How does an antibody grip a surface where carboxylates lie beside greasy side chains? That is the problem posed by this largely helical site on the acyl carrier protein of Pelodictyon phaeoclathratiforme. Covering nonpolar groups is generally favorable, but stripping water from the charges around them is costly.

The target sequence: MTAAEIKDKVYDIIVSKMGVNRDQIKMESKFSDDLGADSLDTVELIMELESEFGVQIPDEDAEKIGTVQQAIDYIVNKK

The starting antibody Fv: VH: EVTLKESGPALVKPTQTLTLTCTFSGFSLDSFRFGAGWIRQPPGKALEWLANIAHRDEKRYNPSLKNRLTISKDTSKNQVVLTMTNMDPVDTATYYCARAIGSRFDVWGQGTMVTVSS VL: DIQMTQSPSSLSASVGDRVTITCLASEDIYKRLAWYQQKPGKAPKLLIYAADTLESGVPSRFSGSGSGTDYTLTISSLQPEDFATYYCQQAYRDTFTFGGGTKVEIK

Modelled complex:
């Protein structure tokens, strides 16, 4: 799976889980500050990333994922 | 094994404050993934969500009851506490605590019946 | 606040029947919907989460579907042990809201 394919799927997850329009999403977007995510939204995002990409994200890593770019980079580096 | 158990008074008089304690084991509320919630069910009626607490002490309350509810946790004792003020006979219900994982309650306590009467 | 309308409020069915229960949300909840089974005198038990994901240990005759505002729980072949009340629950954003429940009676 290419980085571009990973990016596309991550954007789909963000749209689905956070109720934002796809055109609101930028690589530098912060989930809480820019996309309005609360802690429930963040937990749902992390769990959906795990399910979609077949990875496990430990709590300490999940706490470091605060931007769209960071989410994509984490999946790319685990694949 | 994940367990939760509710404790508190079985009988409360109108206007008094109810305090319920949920004692749990098998998970940590310091974990990013887990929270705890309180849900009640009047006899023969539907489930009604009351409150949740998550890591970093993030709290959520049923908007119709928020002025009467306080949720807190003591992670050193593996406890979550719900306080509900100004009890009324309509608050007679079984009160459950449950583990929250994301948007769902995956493990529930057995519930405790609280009757509000003179 | 997001309102959940669950229907029917009760139904009677025979062993082996296909049973369908619906929940309608007042706005898009993006599949943040769970289904619970509650037997008399017992705590609720999680069946399905994320609208269509079966909880571990739950029989495969239970399934969930839907998106947007419309969600469905299906029991493909009703068994005697499925006598219970079923609740949907949304958790989109700040609140958790349960539906009014559906009592399933087995003849």
């Amino acid at each position: 799976m290419t980085a571009a394919e990973i990016k596309d799927k991550v954007y789909d997850i963000i749209v689905s889980k956070m109720g934002v329009n796809r055109d609101q999403i930028k690589m530098e977007s912060k989930f809480s500050d820019d996309l309005g995510a609360d802690s429930l939204d963040t937990v749902e995002l992390i769990m959906e990333l795990e399910s979609e990409f077949g990875v496990q994200i430990p709590d300490e890593d999940a706490e470091k994922i605060g931007t769209v770019q960071q989410a994509i980079d984490y999946i790319v580096n685990k694949k | 094994e994940v367990t939760l158990k509710e404790s508190g008074p079985a009988l409360v008089k109108p206007t008094q404050t109810l305090t319920l304690t949920c004692t749990f084991s098998g998970f940590s509320l310091d974990s990013f993934r887990f929270g705890a919630g309180w849900i009640r069910q009047p006899p023969g009626k539907a489930l009604e969500w009351l409150a949740n607490i998550a890591h970093r002490d993030e709290k959520r309350y049923n908007p119709s009851l928020k002025n009467r509810l306080t949720i807190s946790k003591d992670t050193s004792k593996n406890q979550v506490v719900l306080t509900m003020t100004n009890m009324d006979p309509v608050d007679t219900a079984t009160y459950y605590c449950a583990r929250a994982i994301g948007s769902r309650f995956d493990v529930w306590g057995q519930g405790t019946m609280v009757t509000v009467s003179s | 606040d997001i309102q959940m309308t669950q229907s029917p409020s009760s139904l009677s069915a025979s062993v082996g029947d296909r049973v369908t229960i619906t929940c309608l949300a007042s706005e898009d909840i993006y599949k943040r919907l769970a289904w619970y089974q509650q037997k008399p005198g017992k705590a609720p038990k999680l069946l399905i989460y994320a609208a269509d994901t079966l909880e571990s240990g739950v029989p495969s005759r239970f399934s969930g579907s839907g998106s947007g505002t419309d969600y469905t729980l299906t029991i493909s072949s009703l068994q005697p042990e499925d006598f219970a009340t079923y609740y949907c629950q949304q958790a989109y954003r700040d609140t958790f809201t349960f539906g009014g429940g559906t009592k399933v009676e087995i003849k």

HC and LC mark the antibody's heavy and light chains, and numbering is sequential along each chain. All structures and changes in binding here come from computation, not experiment. Each step modifies the incumbent, the best design so far.

## Step 1

Q: What does HC Gly102→Asp + LC Arg32→Lys do? The glycine grazes target Leu40, Val43 and Glu44, while the arginine salt-bridges target Asp41 and hydrogen-bonds to the Lys17 backbone.

A: Predicted binding is sharply reduced, and the incumbent stays. No reliable pose emerges. Aspartate may repel target Glu44, and lysine may not reproduce arginine's bonds.

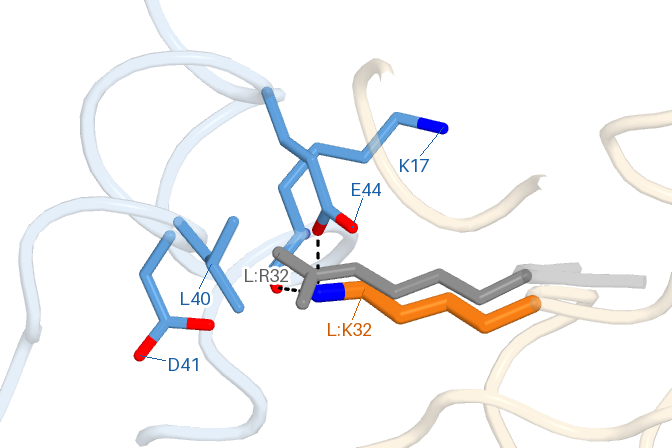
LC Arg32→Lys, with the old side chain gray, the new one orange, and target Lys17, Leu40, Asp41 and Glu44 blue. These views use one predicted model apiece and draw its polar contacts as dashes; a bond that most other predictions lack is treated as absent in the text.

## Step 2

Q: HC Arg33 salt-bridges target Glu50 and Asp59 and hydrogen-bonds to the Ile57 backbone; HC Ile101 rests against target Met47. How does HC Arg33→Asp + HC Ile101→Leu fare?

A: It is a far poorer predicted binder and is dropped. Its placement is uncertain, but putting an acid between two target acids is the likelier cause.

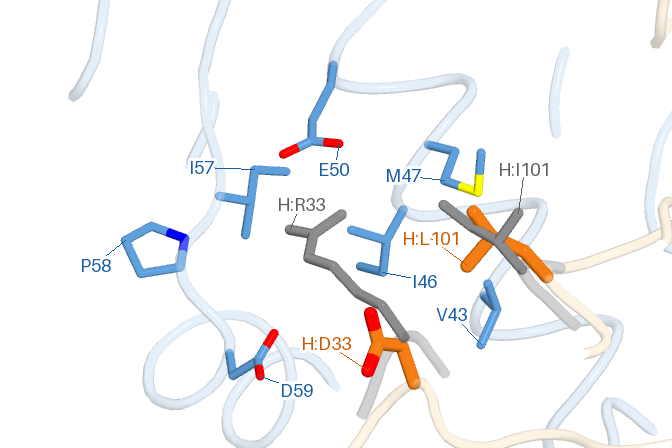
HC Arg33→Asp + HC Ile101→Leu, with target Met47, Glu50, Ile57 and Asp59.

## Step 3

Q: What about HC Arg60→Trp + LC Ala91→Leu? The arginine pairs with target Asp38 and leans on Leu40, which the alanine only brushes.

A: The pair is predicted to be harmless but offers no advantage, so it is not kept. Tryptophan lies against target Asp38 and Leu40, leucine finds no lasting contact, and HC Glu58 gains a hydrogen bond to the target Ser39 backbone. These contacts may offset the lost salt bridge.

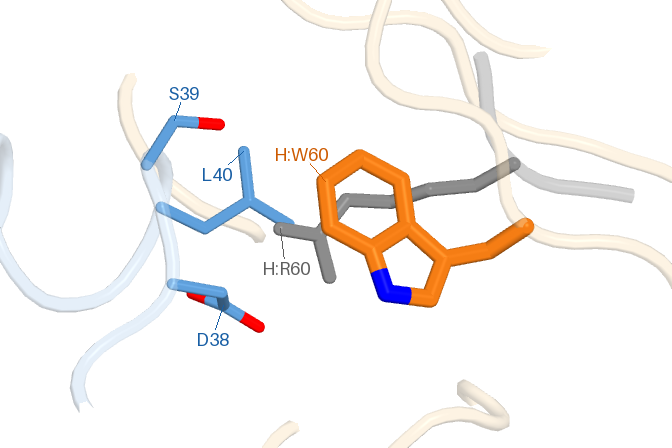
HC Arg60→Trp beside target Asp38, Ser39 and Leu40.

## Step 4

Q: HC Phe32 sits against target Val43, Ile46, Asp59 and Ala62, and LC Tyr30 against target Gly19. What follows from HC Phe32→Glu + LC Tyr30→Ser?

A: A large predicted loss rules it out, and no convincing complex forms. Removing both rings probably sacrifices packing, and glutamate seems ill suited to a greasy patch edged with acid.

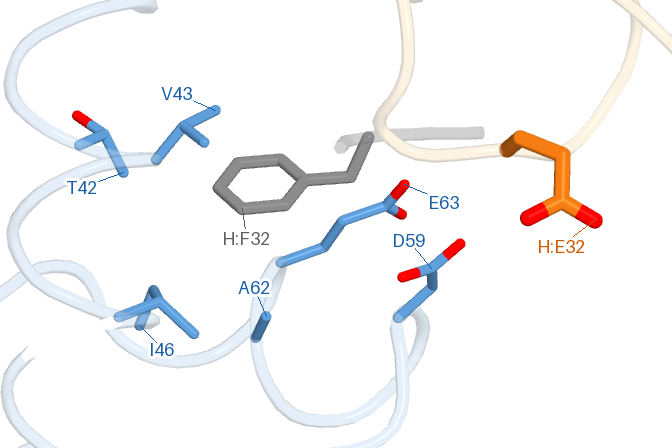
HC Phe32→Glu laid onto the incumbent's pose, near target Val43, Ile46, Asp59 and Ala62.

## Step 5

Q: How does HC Phe32→Lys + HC Arg33→Leu compare? These CDR-H1 neighbors respectively cover the target's Val43 patch and pair with its Glu50 and Asp59.

A: It is far inferior by the score and is discarded, with no trustworthy pose. The loop still offers one positive and one nonpolar side chain here, which suggests that their shapes and positions matter.

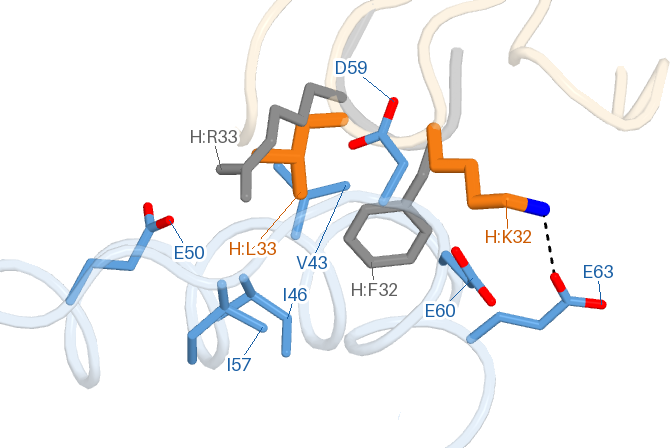
HC Phe32→Lys + HC Arg33→Leu, with target Val43, Ile46, Glu50 and Asp59.

## Step 6

Q: In CDR-L3, LC Ala91 skims target Leu40 and LC Tyr92 has no stable target contact. What does LC Ala91→Lys + LC Tyr92→Trp bring?

A: Predicted binding is improved, making this the incumbent. Lysine bridges target Asp38 and Asp41 while lying along Leu40, and tryptophan covers target Met18 and Gly19. Among other shifts, HC Ala54 meets target Leu40 as HC Arg60 leaves it. Since leucine at LC 91 finds no partner, charge pairing plausibly contributes, though the tryptophan may share the credit.

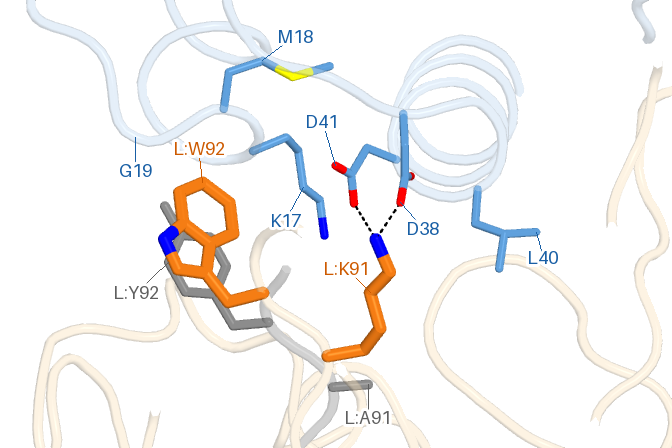
LC Ala91→Lys + LC Tyr92→Trp, with target Met18, Gly19, Asp38, Leu40 and Asp41.

## Step 7

Q: What happens with HC Ser31→Tyr + HC Gly102→Trp? The serine hydrogen-bonds to target Asp59, and the glycine lightly touches target Leu40, Val43, Glu44 and Met47.

A: The pair is predicted to be very harmful and is rejected. No dependable pose is found; tryptophan probably cannot fit where CDR-H3 runs so close to the target helix.

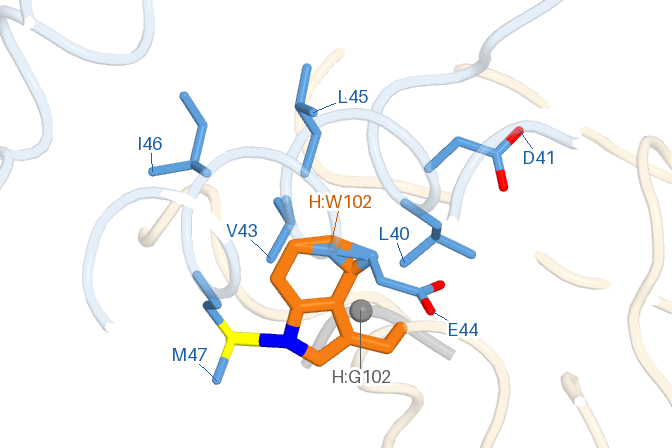
HC Gly102→Trp among target Leu40, Val43, Glu44 and Met47.

## Step 8

Q: HC His55 touches and hydrogen-bonds to target Glu63, while HC Gly102 skirts the helix around target Glu44. Where does HC His55→Pro + HC Gly102→Leu lead?

A: It leads to a large predicted loss and no clear binding mode, so the incumbent stands. Leucine may crowd the helix, and proline may distort CDR-H2.

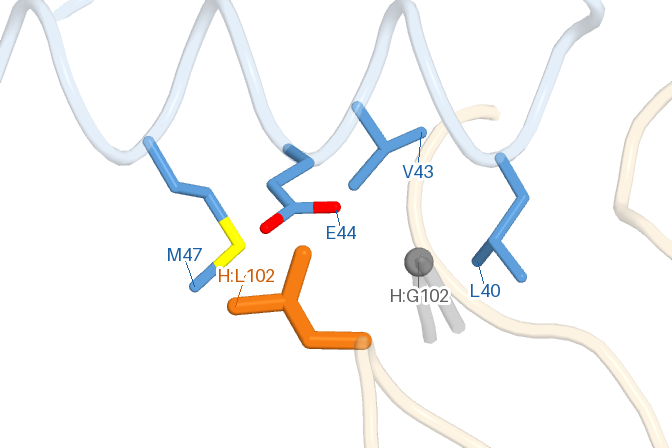
HC Gly102→Leu, with target Leu40, Val43, Glu44 and Met47.

## Step 9

Q: And HC Ala36→Gly + HC His55→Phe? The alanine has no persistent target contact, whereas the histidine engages target Glu63.

A: This is a better predicted binder and becomes the incumbent. Phenylalanine rests on target Glu63 without the hydrogen bond, and glycine makes no steady contact. HC Arg33 gains target Val43, LC Arg93 reaches target Gly36 and salt-bridges Asp41, and HC Ser31 loses its bond to target Asp59. The loops may be settling differently, through either substitution.

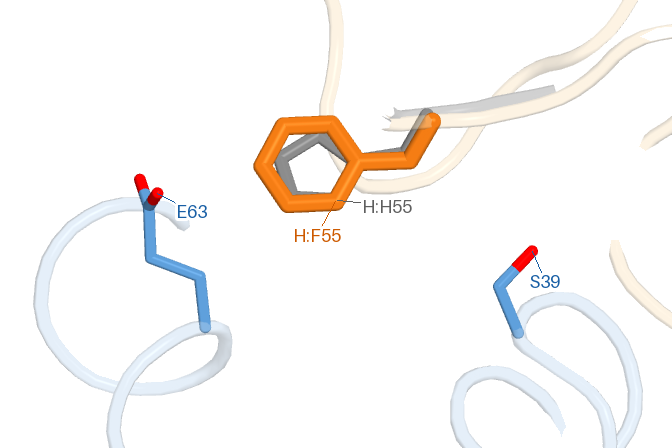
HC His55→Phe, with target Ser39 and Glu63.

## Step 10

Q: HC Arg33 holds target Val43, Glu50, Ile57 and Asp59, and HC Ala54 abuts target Leu40. What comes of HC Arg33→Asn + HC Ala54→Arg?

A: Predicted binding is greatly reduced, and neither substitution is kept. The variant cannot be placed reliably. Asparagine lacks arginine's reach and charge, while the new arginine may be too bulky beside target Leu40.

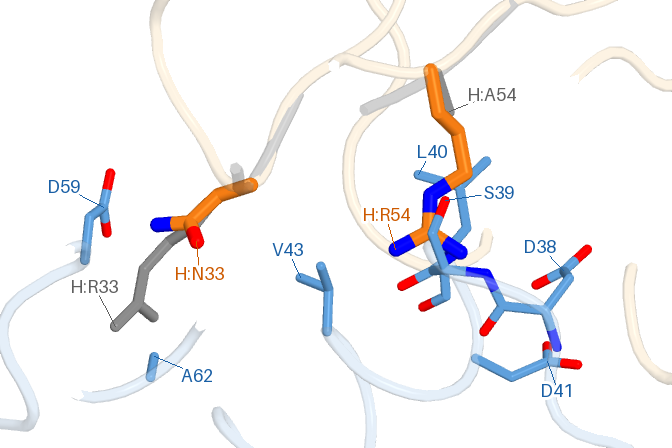
HC Arg33→Asn + HC Ala54→Arg laid onto the incumbent's pose, near target Asp38, Leu40, Val43 and Asp59.

## Step 11

Q: How does HC Gly102→Ala + LC Thr53→Asn fare? The glycine just reaches target Leu40, Val43, Glu44 and Met47; the CDR-L2 threonine has no regular target partner.

A: It is superior by the score and takes over as incumbent. Alanine presses against target Glu44, while asparagine finds no partner. Three contacts lapse: HC Glu58's hydrogen bond to target Ser39, LC Trp92's packing against target Lys17, and LC Arg93's bridge to target Asp41. A methyl may fill a gap too tight for aspartate, leucine or tryptophan, although its effect is not isolated.

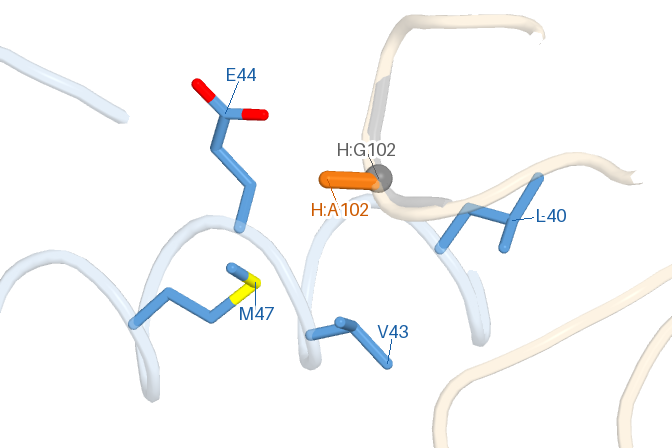
HC Gly102→Ala, with target Leu40, Val43, Glu44 and Met47.

## Step 12

Q: HC Glu58 lies against target Ser39 and the like-charged Asp38, hydrogen-bonding to the Ser39 backbone. LC Tyr30 covers target Gly19. What does HC Glu58→Lys + LC Tyr30→His do?

A: It is predicted to be harmful and is set aside. Lysine only grazes target Ser39 and histidine only grazes Gly19, though HC Arg60 regains target Leu40. Lost packing and hydrogen bonding apparently outweigh any relief of repulsion.

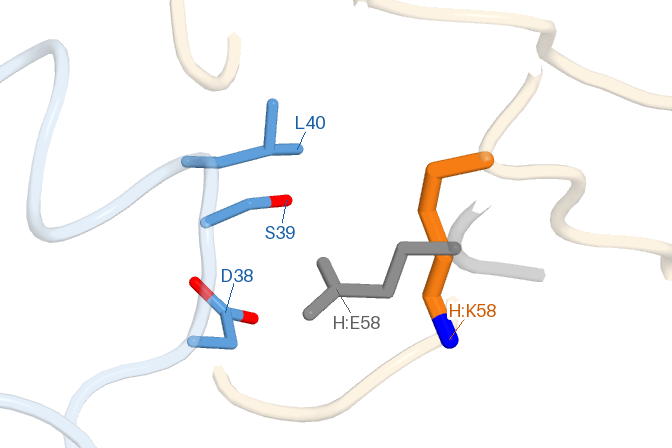
HC Glu58→Lys near target Asp38, Ser39 and Leu40.

## Step 13

Q: What about HC Arg33→Tyr + LC Tyr30→Ile? The arginine bridges target Glu50 and Asp59 and contacts Val43 and Ile57; the outgoing tyrosine rests on target Gly19.

A: Predicted binding is essentially unchanged, so the incumbent remains. HC Tyr33 keeps the hydrogen bond to the target Ile57 backbone and spreads over Val43, Ile46, Met47, Asp59 and Ala62. LC Ile30 meets target Met18 and Gly19, and the HC Phe32 backbone bonds to target Asp59. Broader packing may replace the salt bridges in a way that aspartate, leucine and asparagine cannot.

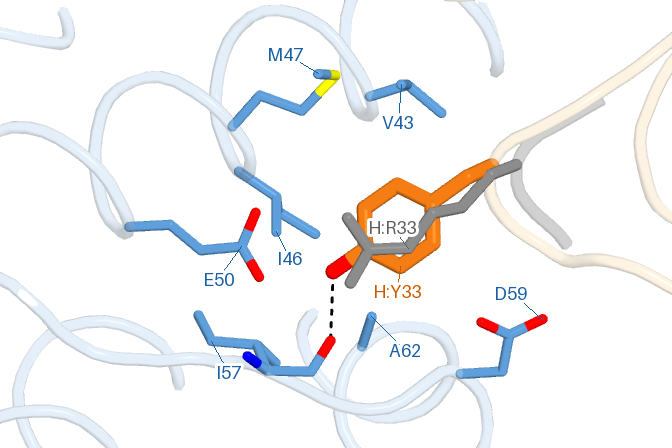
HC Arg33→Tyr, with target Val43, Ile46, Met47, Glu50, Ile57 and Asp59.

## Step 14

Q: HC Phe32 now contacts target Val43, Ala62 and Glu63, and HC Glu58 adjoins target Asp38 and Ser39. How does HC Phe32→Ile + HC Glu58→Thr compare?

A: It is a much poorer predicted binder, lacks a credible pose, and is dropped. Greasiness alone may not replace the flat ring, and threonine may fall short of target Ser39.

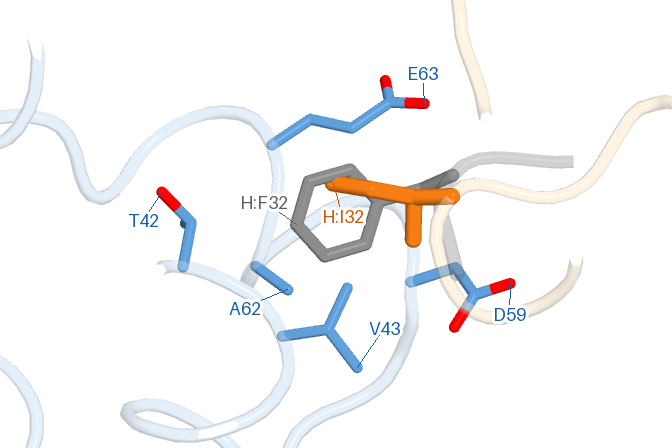
HC Phe32→Ile, with target Val43, Asp59, Ala62 and Glu63.

## Step 15

Q: What follows from HC Ser31→Gly + LC Arg93→Asn? The serine now merely brushes target Asp59, as the arginine does target Asp38 and Asp41.

A: A predicted loss leaves the incumbent in place. Glycine has no lasting contact, asparagine skims target Asp38, and HC Glu58 recovers a hydrogen bond to target Ser39. These contacts do not explain the result, though losing a positive charge near acids could contribute.

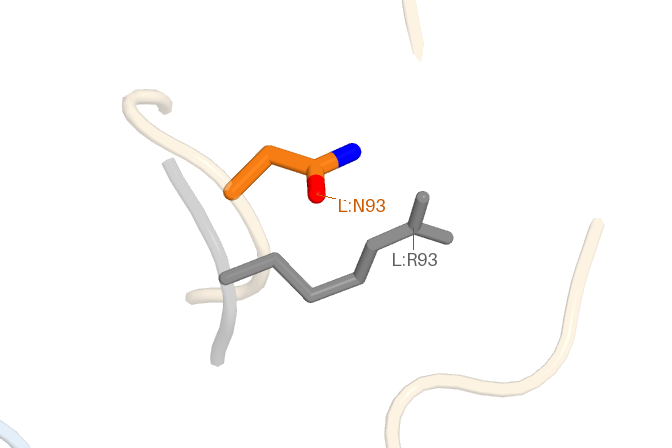
LC Arg93→Asn, with no target residue close enough to be drawn.

## What the target favors

The best design is the incumbent from step 11, carrying HC Ala36→Gly + HC His55→Phe + HC Gly102→Ala + LC Thr53→Asn + LC Ala91→Lys + LC Tyr92→Trp. It is a far better predicted binder than the start, with an interface modelled at moderate confidence.

Its sequence: VH: EVTLKESGPALVKPTQTLTLTCTFSGFSLDSFRFGGGWIRQPPGKALEWLANIAFRDEKRYNPSLKNRLTISKDTSKNQVVLTMTNMDPVDTATYYCARAIASRFDVWGQGTMVTVSS VL: DIQMTQSPSSLSASVGDRVTITCLASEDIYKRLAWYQQKPGKAPKLLIYAADNLESGVPSRFSGSGSGTDYTLTISSLQPEDFATYYCQQKWRDTFTFGGGTKVEIK

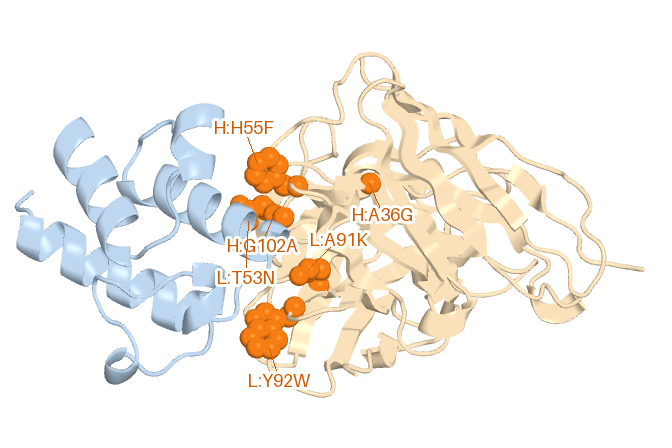
The final complex, with the target pale blue, the antibody pale orange, and side chains that differ from the start as orange spheres.

Because substitutions come in pairs, lessons about single positions are inferences. The predictions favor positive charges facing the target's acids: LC Lys91, LC Arg32 and HC Arg60 around target Asp38 and Asp41, and HC Arg33 at target Glu50 and Asp59. Tyrosine at HC 33 and tryptophan at HC 60 appear to be tolerable alternatives that trade charge for packing.

They also favor rings at HC Phe32, HC Phe55 and LC Trp92, against target Val43, Glu63 and Met18 respectively. In CDR-H3, HC Ile101 covers target Met47 and HC Ser103 hydrogen-bonds to target Glu44, with a small alanine preferred between them.

The predictions argue against bulk or acid at HC 102, losing the ring at HC 32, and shorter, nonaromatic side chains at HC 33. They also caution against replacing HC Glu58 merely because it neighbors an acid, since its hydrogen bond and packing may be worth the repulsion.